Interviewer: The target is inosine/xanthosine triphosphatase from the Parcubacteria group: MRINVGTKNAAKLRAVKNALASYEWTGSLDVISVDVASGVPDQPLSMAETVEGAKNRAKSAYPKCQYSIGLENGLIEVPGSMNGRMDVCCCAIYDGQNFHLGLSSGFELPRSIQKFVDQGLNMTDAALRSGLTTNAQIGSEEGVISLLSKGRIRREDYIKEAVMMAMIQIENRAIYAKG

The starting minibinder is: QKPIEEMTAEEIFEYRFEAIVQRIRALGFDAPREELREAYLRAKRYGGGDDANDNDELYAASLVRRLRRQ

The predicted pose of the binder on its target:
Amino acid sequence: MRINVGTKNAAKLRAVKNALASYEWTGSLDVISVDVASGVPDQPLSMAETVEGAKNRAKSAYPKCQYSIGLENGLIEVPGSMNGRMDVCCCAIYDGQNFHLGLSSGFELPRSIQKFVDQGLNMTDAALRSGLTTNAQIGSEEGVISLLSKGRIRREDYIKEAVMMAMIQIENRAIYAKG
Amino acid sequence: QKPIEEMTAEEIFEYRFEAIVQRIRALGFDAPREELREAYLRAKRYGGGDDANDNDELYAASLVRRLRRQ
Repeated sequence: MRINVGTKNAAKLRAVKNALASYEWTGSLDVISVDVASGVPDQPLSMAETVEGAKNRAKSAYPKCQYSIGLENGLIEVPGSMNGRMDVCCCAIYDGQNFHLGLSSGFELPRSIQKFVDQGLNMTDAALRSGLTTNAQIGSEEGVISLLSKGRIRREDYIKEAVMMAMIQIENRAIYAKG
Repeated sequence: QKPIEEMTAEEIFEYRFEAIVQRIRALGFDAPREELREAYLRAKRYGGGDDANDNDELYAASLVRRLRRQ
């Protein structure tokens, strides 16, 4: 089965491969990375931007595959949270006709990071500016989530969850097709 | 050069942009700095590169591919 993924990020590709490994009905997987644009700002600040970015990546990666996958990390509005937002990963799987969405679990940001995001920095730059990390490549490696969880939750585990949530609809097409 | 944790948002932008310019030049692509700045700003607004926030080499490679296409 050929799967195109709308990213060249090694951590995201690894997460997709690891997520799909438990789905034996996919058979032998040929996972192809594709460099595509999200069509939304680099740091999505809403559910709409985060979902749109994931969907745009999936659709742009589609030609010549059974499924294409778009992954977008972004902030969503969460009433009652400390800063009004949480970080999530959105997975969009495109089958040539429909999108199948999944979200990771979310986590709240420290005020210091949220402050810099409010000033227009993305997550990586906000983490650098706040002194949380000196690694400008943290987003393609362990991610801010790994630093804040002290290694309990790795970036690829977070992304894998989003992929598996999107797979629920694909494995249950008949149920979801009912009106 | 001051530590990152003391930089303003504008200073961080220039610091990150300079890193991207260096990667673009390492790929053998040479263009006026202001043309690279415009491409970089457009990419940040419209998600113009692969994992723009995640990896400078991938981001620079994406920009070079787009600039070559014009």

Designer: All structures and binding changes here are computer predictions, not laboratory measurements.

Interviewer: What does I12L/K44L/R45Q do to the binder? Ile12 rests against the target's Asp125 and Arg129, Lys44 has a salt bridge and backbone hydrogen bond to its Asp42, and Arg45 grazes its Val40 and Pro41.

Designer: Predicted binding is reduced, and no reliable pose emerges. Leucine cannot keep Lys44's charge pairing, which may contribute, but the mutations are not separated here.

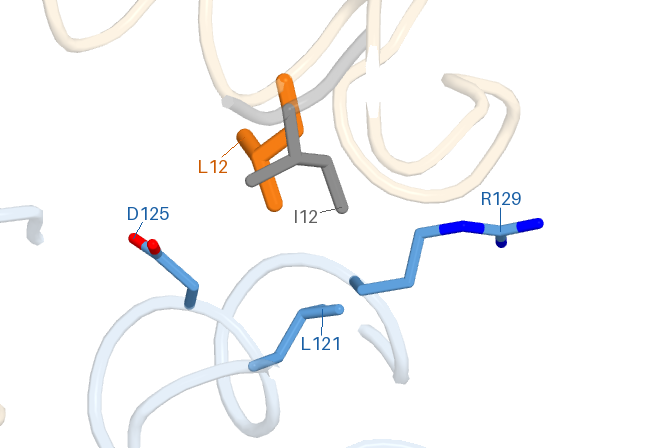
I12L beside the target's Leu121, Asp125 and Arg129, with the old side chain gray, the new one orange and target residues blue. Dashes in these pictures mark polar contacts in a single prediction; the text follows the consensus of the predictions, so the two can differ.

Interviewer: And R65P? In helix 3, Arg65 forms a salt bridge with the target's Asp35.

Designer: This reduces predicted binding and leaves the placement uncertain. Proline removes the charge and may also distort the helix.

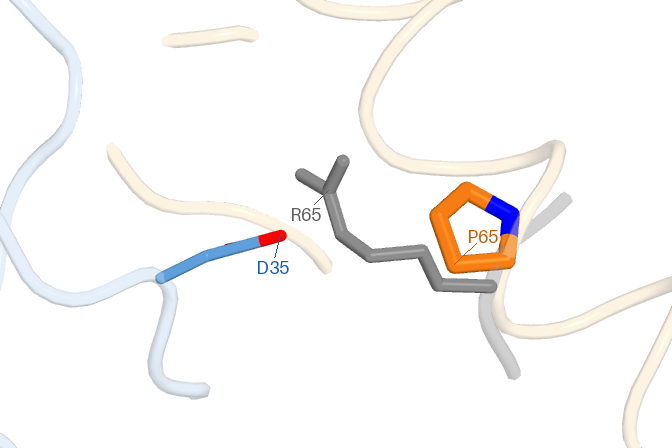
R65P with the target's Asp35.

Interviewer: How about A43P/K44Q/R66K? Ala43 brushes the target's Asp42 beside Lys44's salt bridge, and Arg66 skims its Asp35 to Ala37.

Designer: Predicted binding is greatly reduced, with no dependable pose. Proline could disrupt helix 2, and glutamine lacks lysine's charge.

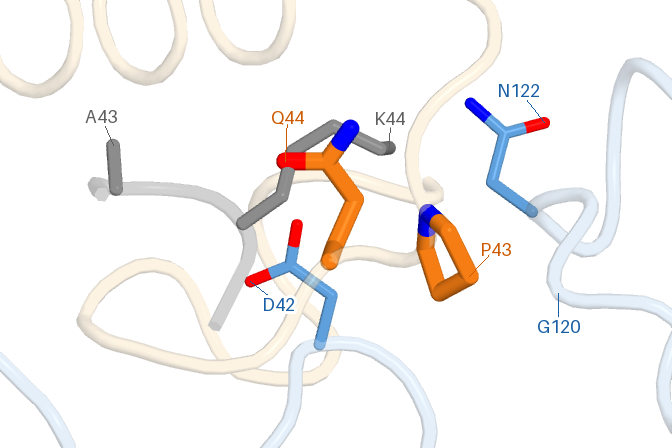
K44Q and A43P near the target's Asp42, Gly120 and Asn122.

Interviewer: What about G47Q? Gly47, in a loop, makes backbone hydrogen bonds with the target's Ser38 and Val40.

Designer: Predicted binding is essentially unchanged. Gln47 keeps only the Ser38 bond, while the binder's Asp50 trades the target's Thr7 and Lys8 for salt bridges with its Lys12 and Arg155. The gains may offset the losses.

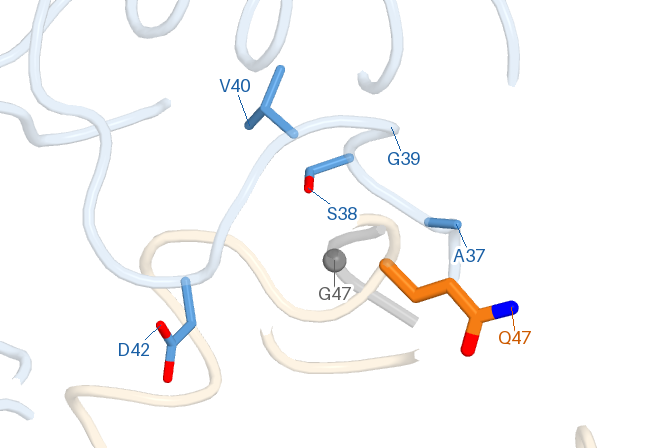
G47Q alongside the target's Ala37 to Val40 and Asp42.

Interviewer: And E5S/A52Y/E57L? Glu5's backbone bonds to the target's Arg129, Ala52 hardly meets its Asp42, and Glu57 has no stable partner.

Designer: Predicted binding is sharply reduced. No trustworthy pose remains, and the old contacts do not explain why.

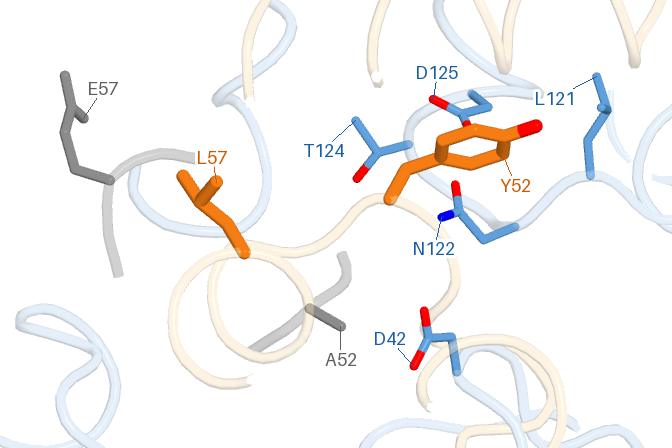
A52Y and E57L laid onto the earlier design's pose, near the target's Asp42, Asn122 and Asp125.

Interviewer: What happens with A9W/G49Y/N55L? Ala9 lightly touches the target's Gln119 and Leu121, Gly49 its Val36 and Arg57, and Asn55 its Gln137 and Ser140.

Designer: The result is a large reduction in predicted binding, without a settled pose. Aromatic rings replacing such small residues may crowd the interface.

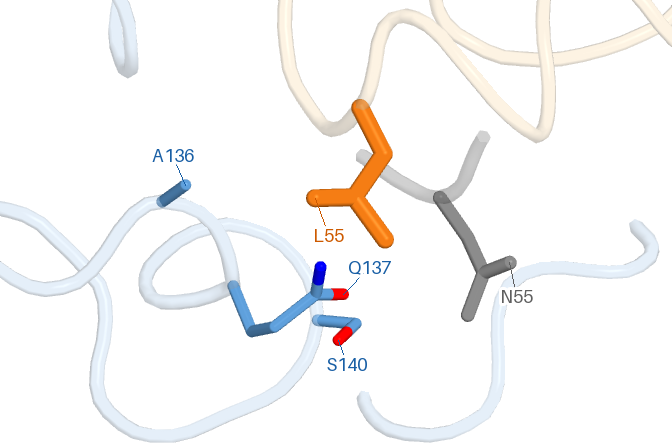
N55L near the target's Ala136, Gln137 and Ser140.

Interviewer: How does E6D/M7Y/D54S fare? Glu6 grazes the target's Arg129, and Met7's backbone bonds to it. Asp54 forms salt bridges with the target's Lys12 and Arg155 and hydrogen-bonds to its Ser140.

Designer: Predicted binding stays about level. Tyr7 keeps the backbone bond, and Ser54 loses the aspartate's interactions. The binder's Asp51 picks up Arg155, perhaps compensating.

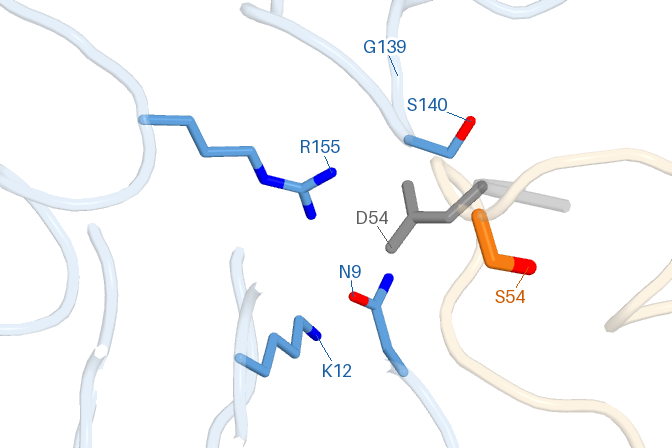
D54S with the target's Lys12, Gly139, Ser140 and Arg155.

Interviewer: And G47P, at the glycine bonded to the target's Ser38 and Val40?

Designer: Here predicted binding is greatly reduced, and the pose is unresolved. Unlike glutamine, proline lacks a backbone NH and restricts the loop's shape, which probably spoils the backbone pairing.

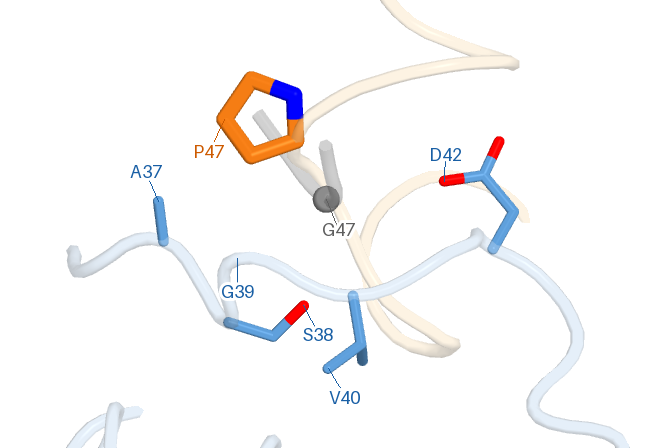
G47P beside the target's Ser38, Gly39 and Val40.

Interviewer: What of R16D/L58R/R66D? Arg16 pairs with the target's Asp125, Leu58 lies against its Lys8 and Asn9, and Arg66 sits near its Asp35.

Designer: Predicted binding is heavily reduced, with no credible pose. Each mutation puts a charge near a like charge on the target, so repulsion is plausible.

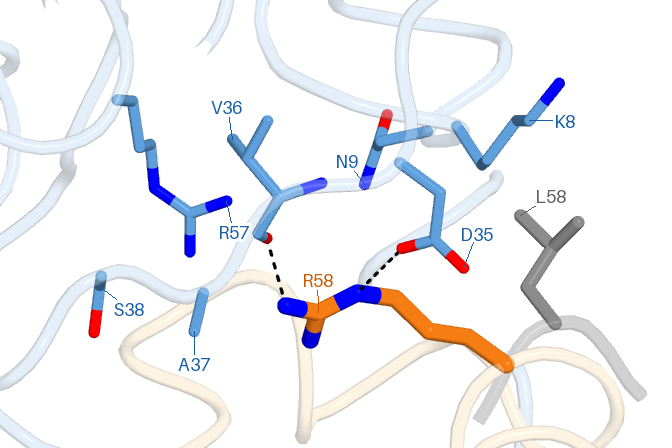
L58R near the target's Lys8, Asn9 and Arg57.

Interviewer: And A9V? In helix 1, Ala9 only just reaches the target's Gln119 and Leu121.

Designer: Predicted binding is improved, making this the best design so far. Val9 nestles against both residues, and the binder's Ile12 now meets Leu121 too. A modestly larger hydrophobic side chain seems to fill a gap.

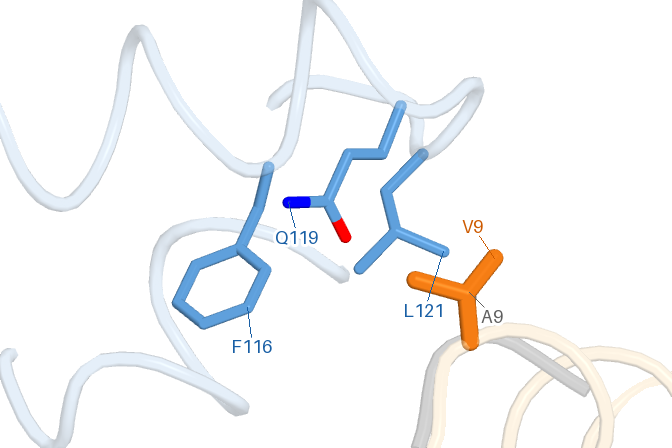
A9V with the target's Phe116, Gln119 and Leu121.

Interviewer: With Val9 kept, what does R16N/Y46T/G47R do? Arg16 has its salt bridge to the target's Asp125, while the Tyr46 and Gly47 backbones pair with its Ser38 to Val40.

Designer: It reduces predicted binding. Asn16 only hydrogen-bonds to Asp125, and Thr46 keeps its backbone bond. Arg47 loses Val40 but gains a salt bridge with the target's Asp35, which the binder's Ser62 releases. The weaker Asp125 pairing may contribute.

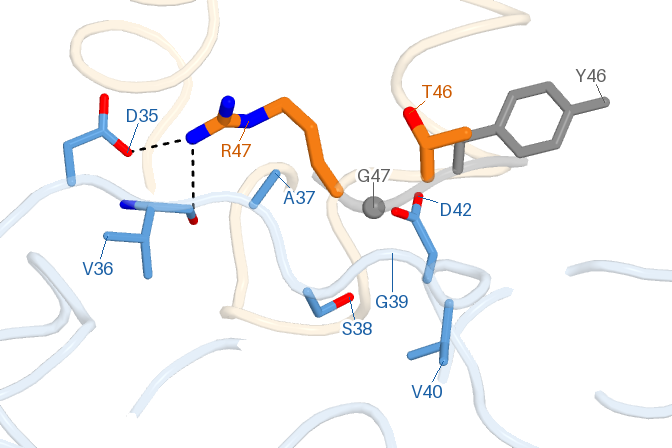
G47R and Y46T along the target's Asp35 to Val40.

Interviewer: How about G49A? Gly49 just brushes the target's Arg57.

Designer: Predicted binding is about the same. Ala49 makes only glancing contact with the target's Asp42 and Arg57, so a methyl group apparently fits but adds little.

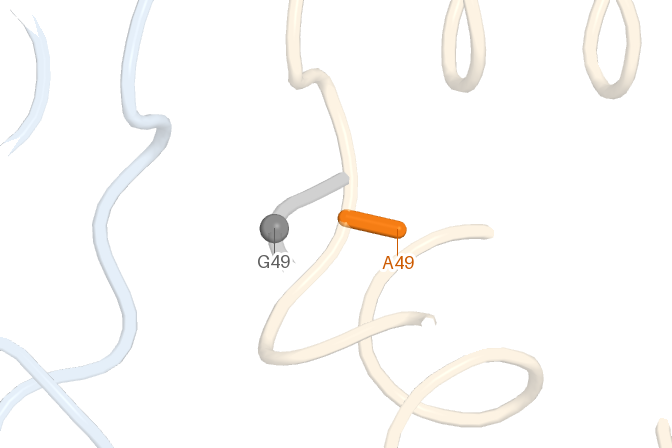
G49A, with the old binder laid onto the new pose and no target residue close enough to draw.

Interviewer: And V9H/D51Y/L58S? Val9 sits against the target's Gln119 and Leu121, and Leu58 against its Lys8. Asp51 hydrogen-bonds to its Thr7 and forms salt bridges with its Lys12 and Arg155.

Designer: Predicted binding is reduced by a wide margin. His9 swaps packing for a hydrogen bond to Gln119's backbone, Tyr51 lies against the target's Asp42 instead, and Ser58 has no lasting contact. Losing both packing and charge pairing probably adds up.

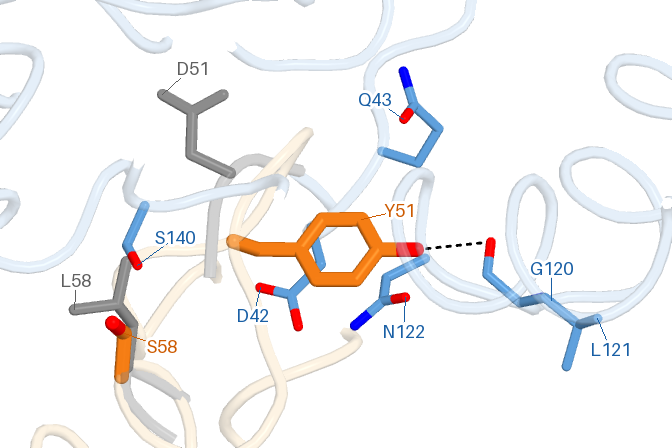
D51Y and L58S, with the old binder laid onto the new pose, near the target's Asp42, Asn122 and Ser140.

Interviewer: What about R45Q alone? Arg45 skims the target's Val40 and Pro41.

Designer: That leaves predicted binding practically unchanged. Gln45 is equally peripheral, suggesting that I12L or K44L lay behind the first variant's reduction.

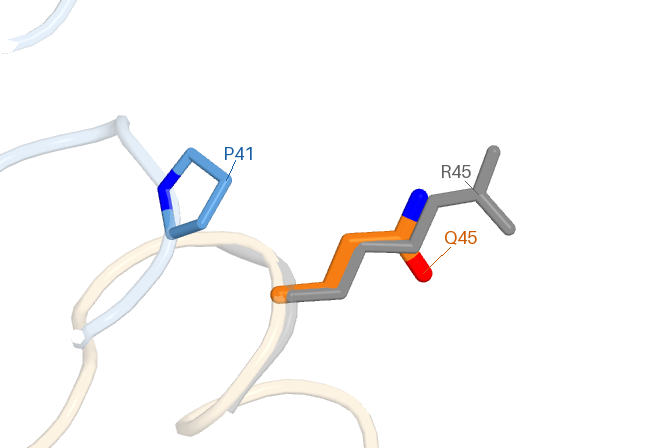
R45Q near the target's Pro41.

Interviewer: And N55V? Asn55 makes slight contact with the target's Gln137 and Ser140.

Designer: There is no clear change in predicted binding. Val55 only grazes the target's Asn9, Gly139 and Ser140, so this side chain seems to matter little.

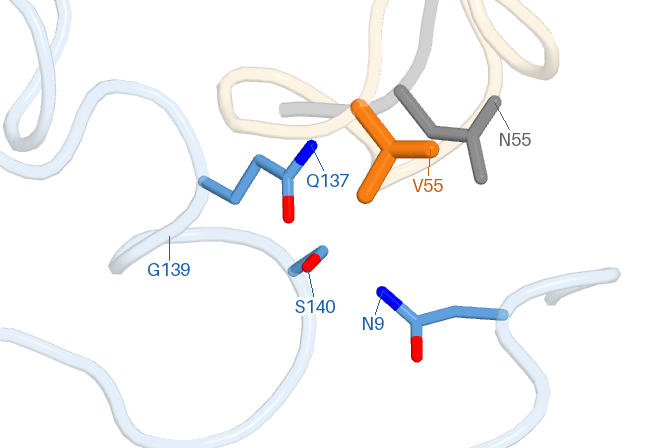
N55V with the target's Asn9, Gln137, Gly139 and Ser140.

Interviewer: How does E5S/D50S/N53P fare? Glu5's backbone bonds to the target's Arg129, Asp50 pairs with its Lys12 but lies near its Glu72, and Asn53 hydrogen-bonds to its Asp42.

Designer: Predicted binding is improved, and this becomes the best design so far. Ser5 keeps the backbone bond, Ser50 has no steady partner, and Pro53 barely meets the target. The binder's Asp51 settles against the target's Thr7 and Arg57, while Lys44 loses its salt bridge, so that bridge seems dispensable. Relieved repulsion from Glu72 or a stiffer loop might explain the gain, but neither is isolated.

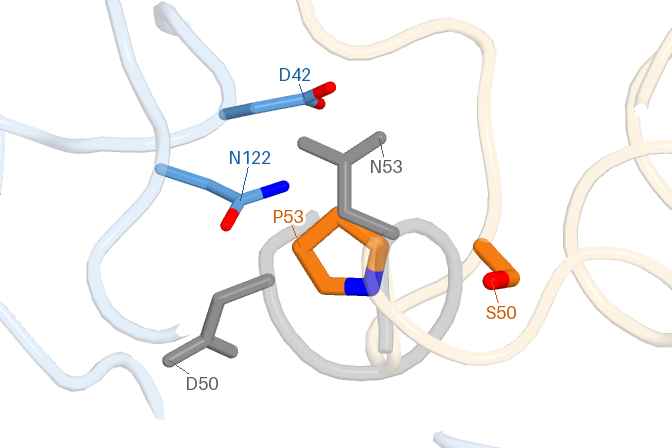
D50S and N53P, with the old binder laid onto the new pose, near the target's Asp42 and Asn122.

Interviewer: Building on that, what does G48I/A52F/D54G do? Gly48 grazes the target's Ala37, and Ala52 its Asn9 and Ser140. Asp54 hydrogen-bonds to its Thr124, Gln137, Gly139 and Ser140.

Designer: It improves predicted binding, so these mutations are kept too. Ile48 packs against Ala37 and bonds through its backbone to the target's Asp42, Phe52 leans on the target's Lys8, and Gly54 retains only the Gln137 backbone bond. The binder's Tyr46 gains a backbone bond to the target's Ser38. Added nonpolar packing and closer backbone pairing may outweigh the lost bonds, though no single mutation can be credited.

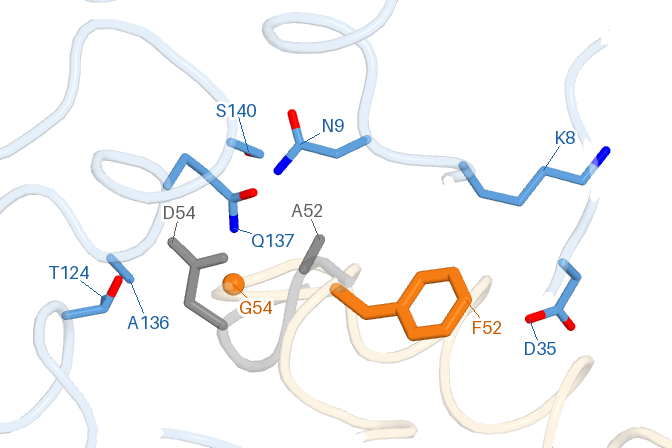
D54G and A52F with the target's Lys8, Asn9, Thr124, Gln137 and Ser140.

Interviewer: Which design is best overall?

Designer: That one, carrying E5S/A9V/G48I/D50S/A52F/N53P/D54G. Its predicted binding is greatly improved over the start, and its modelled interface is confident: QKPISEMTVEEIFEYRFEAIVQRIRALGFDAPREELREAYLRAKRYGIGSDFPGNDELYAASLVRRLRRQ

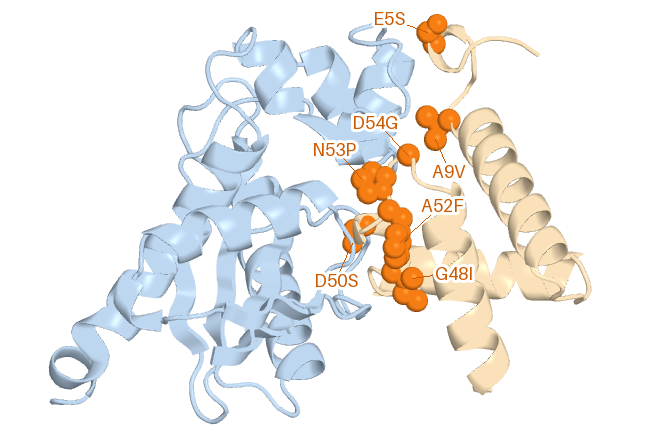
The whole final complex, with the target pale blue, the binder pale orange and side chains that differ from the start as orange spheres.

Interviewer: So what does this target want from a binder?

Designer: The predictions favor compact hydrophobic side chains at binder positions 9 and 12, against the target's Leu121, with valine at 9 the only gain traced to one mutation. They also favor keeping Arg16 opposite the target's Asp125, and Ser62, Arg65 and Arg66 around its Asp35.

Binder residues 44 and 46 to 50 need a backbone able to pair with the target's Ser38 to Asp42 stretch. The favored loop has nonpolar Ile48 and Phe52 against the target's Ala37 and Lys8, and Asp51 engaging its Thr7 and Arg57. Binder positions 45 and 55 look more forgiving.

Avoid proline at 47 or 65, although the best design carries one at 53. Like charges facing each other and bulky rings at 9, 49 or 51 also look risky, but that evidence comes only from combined mutations.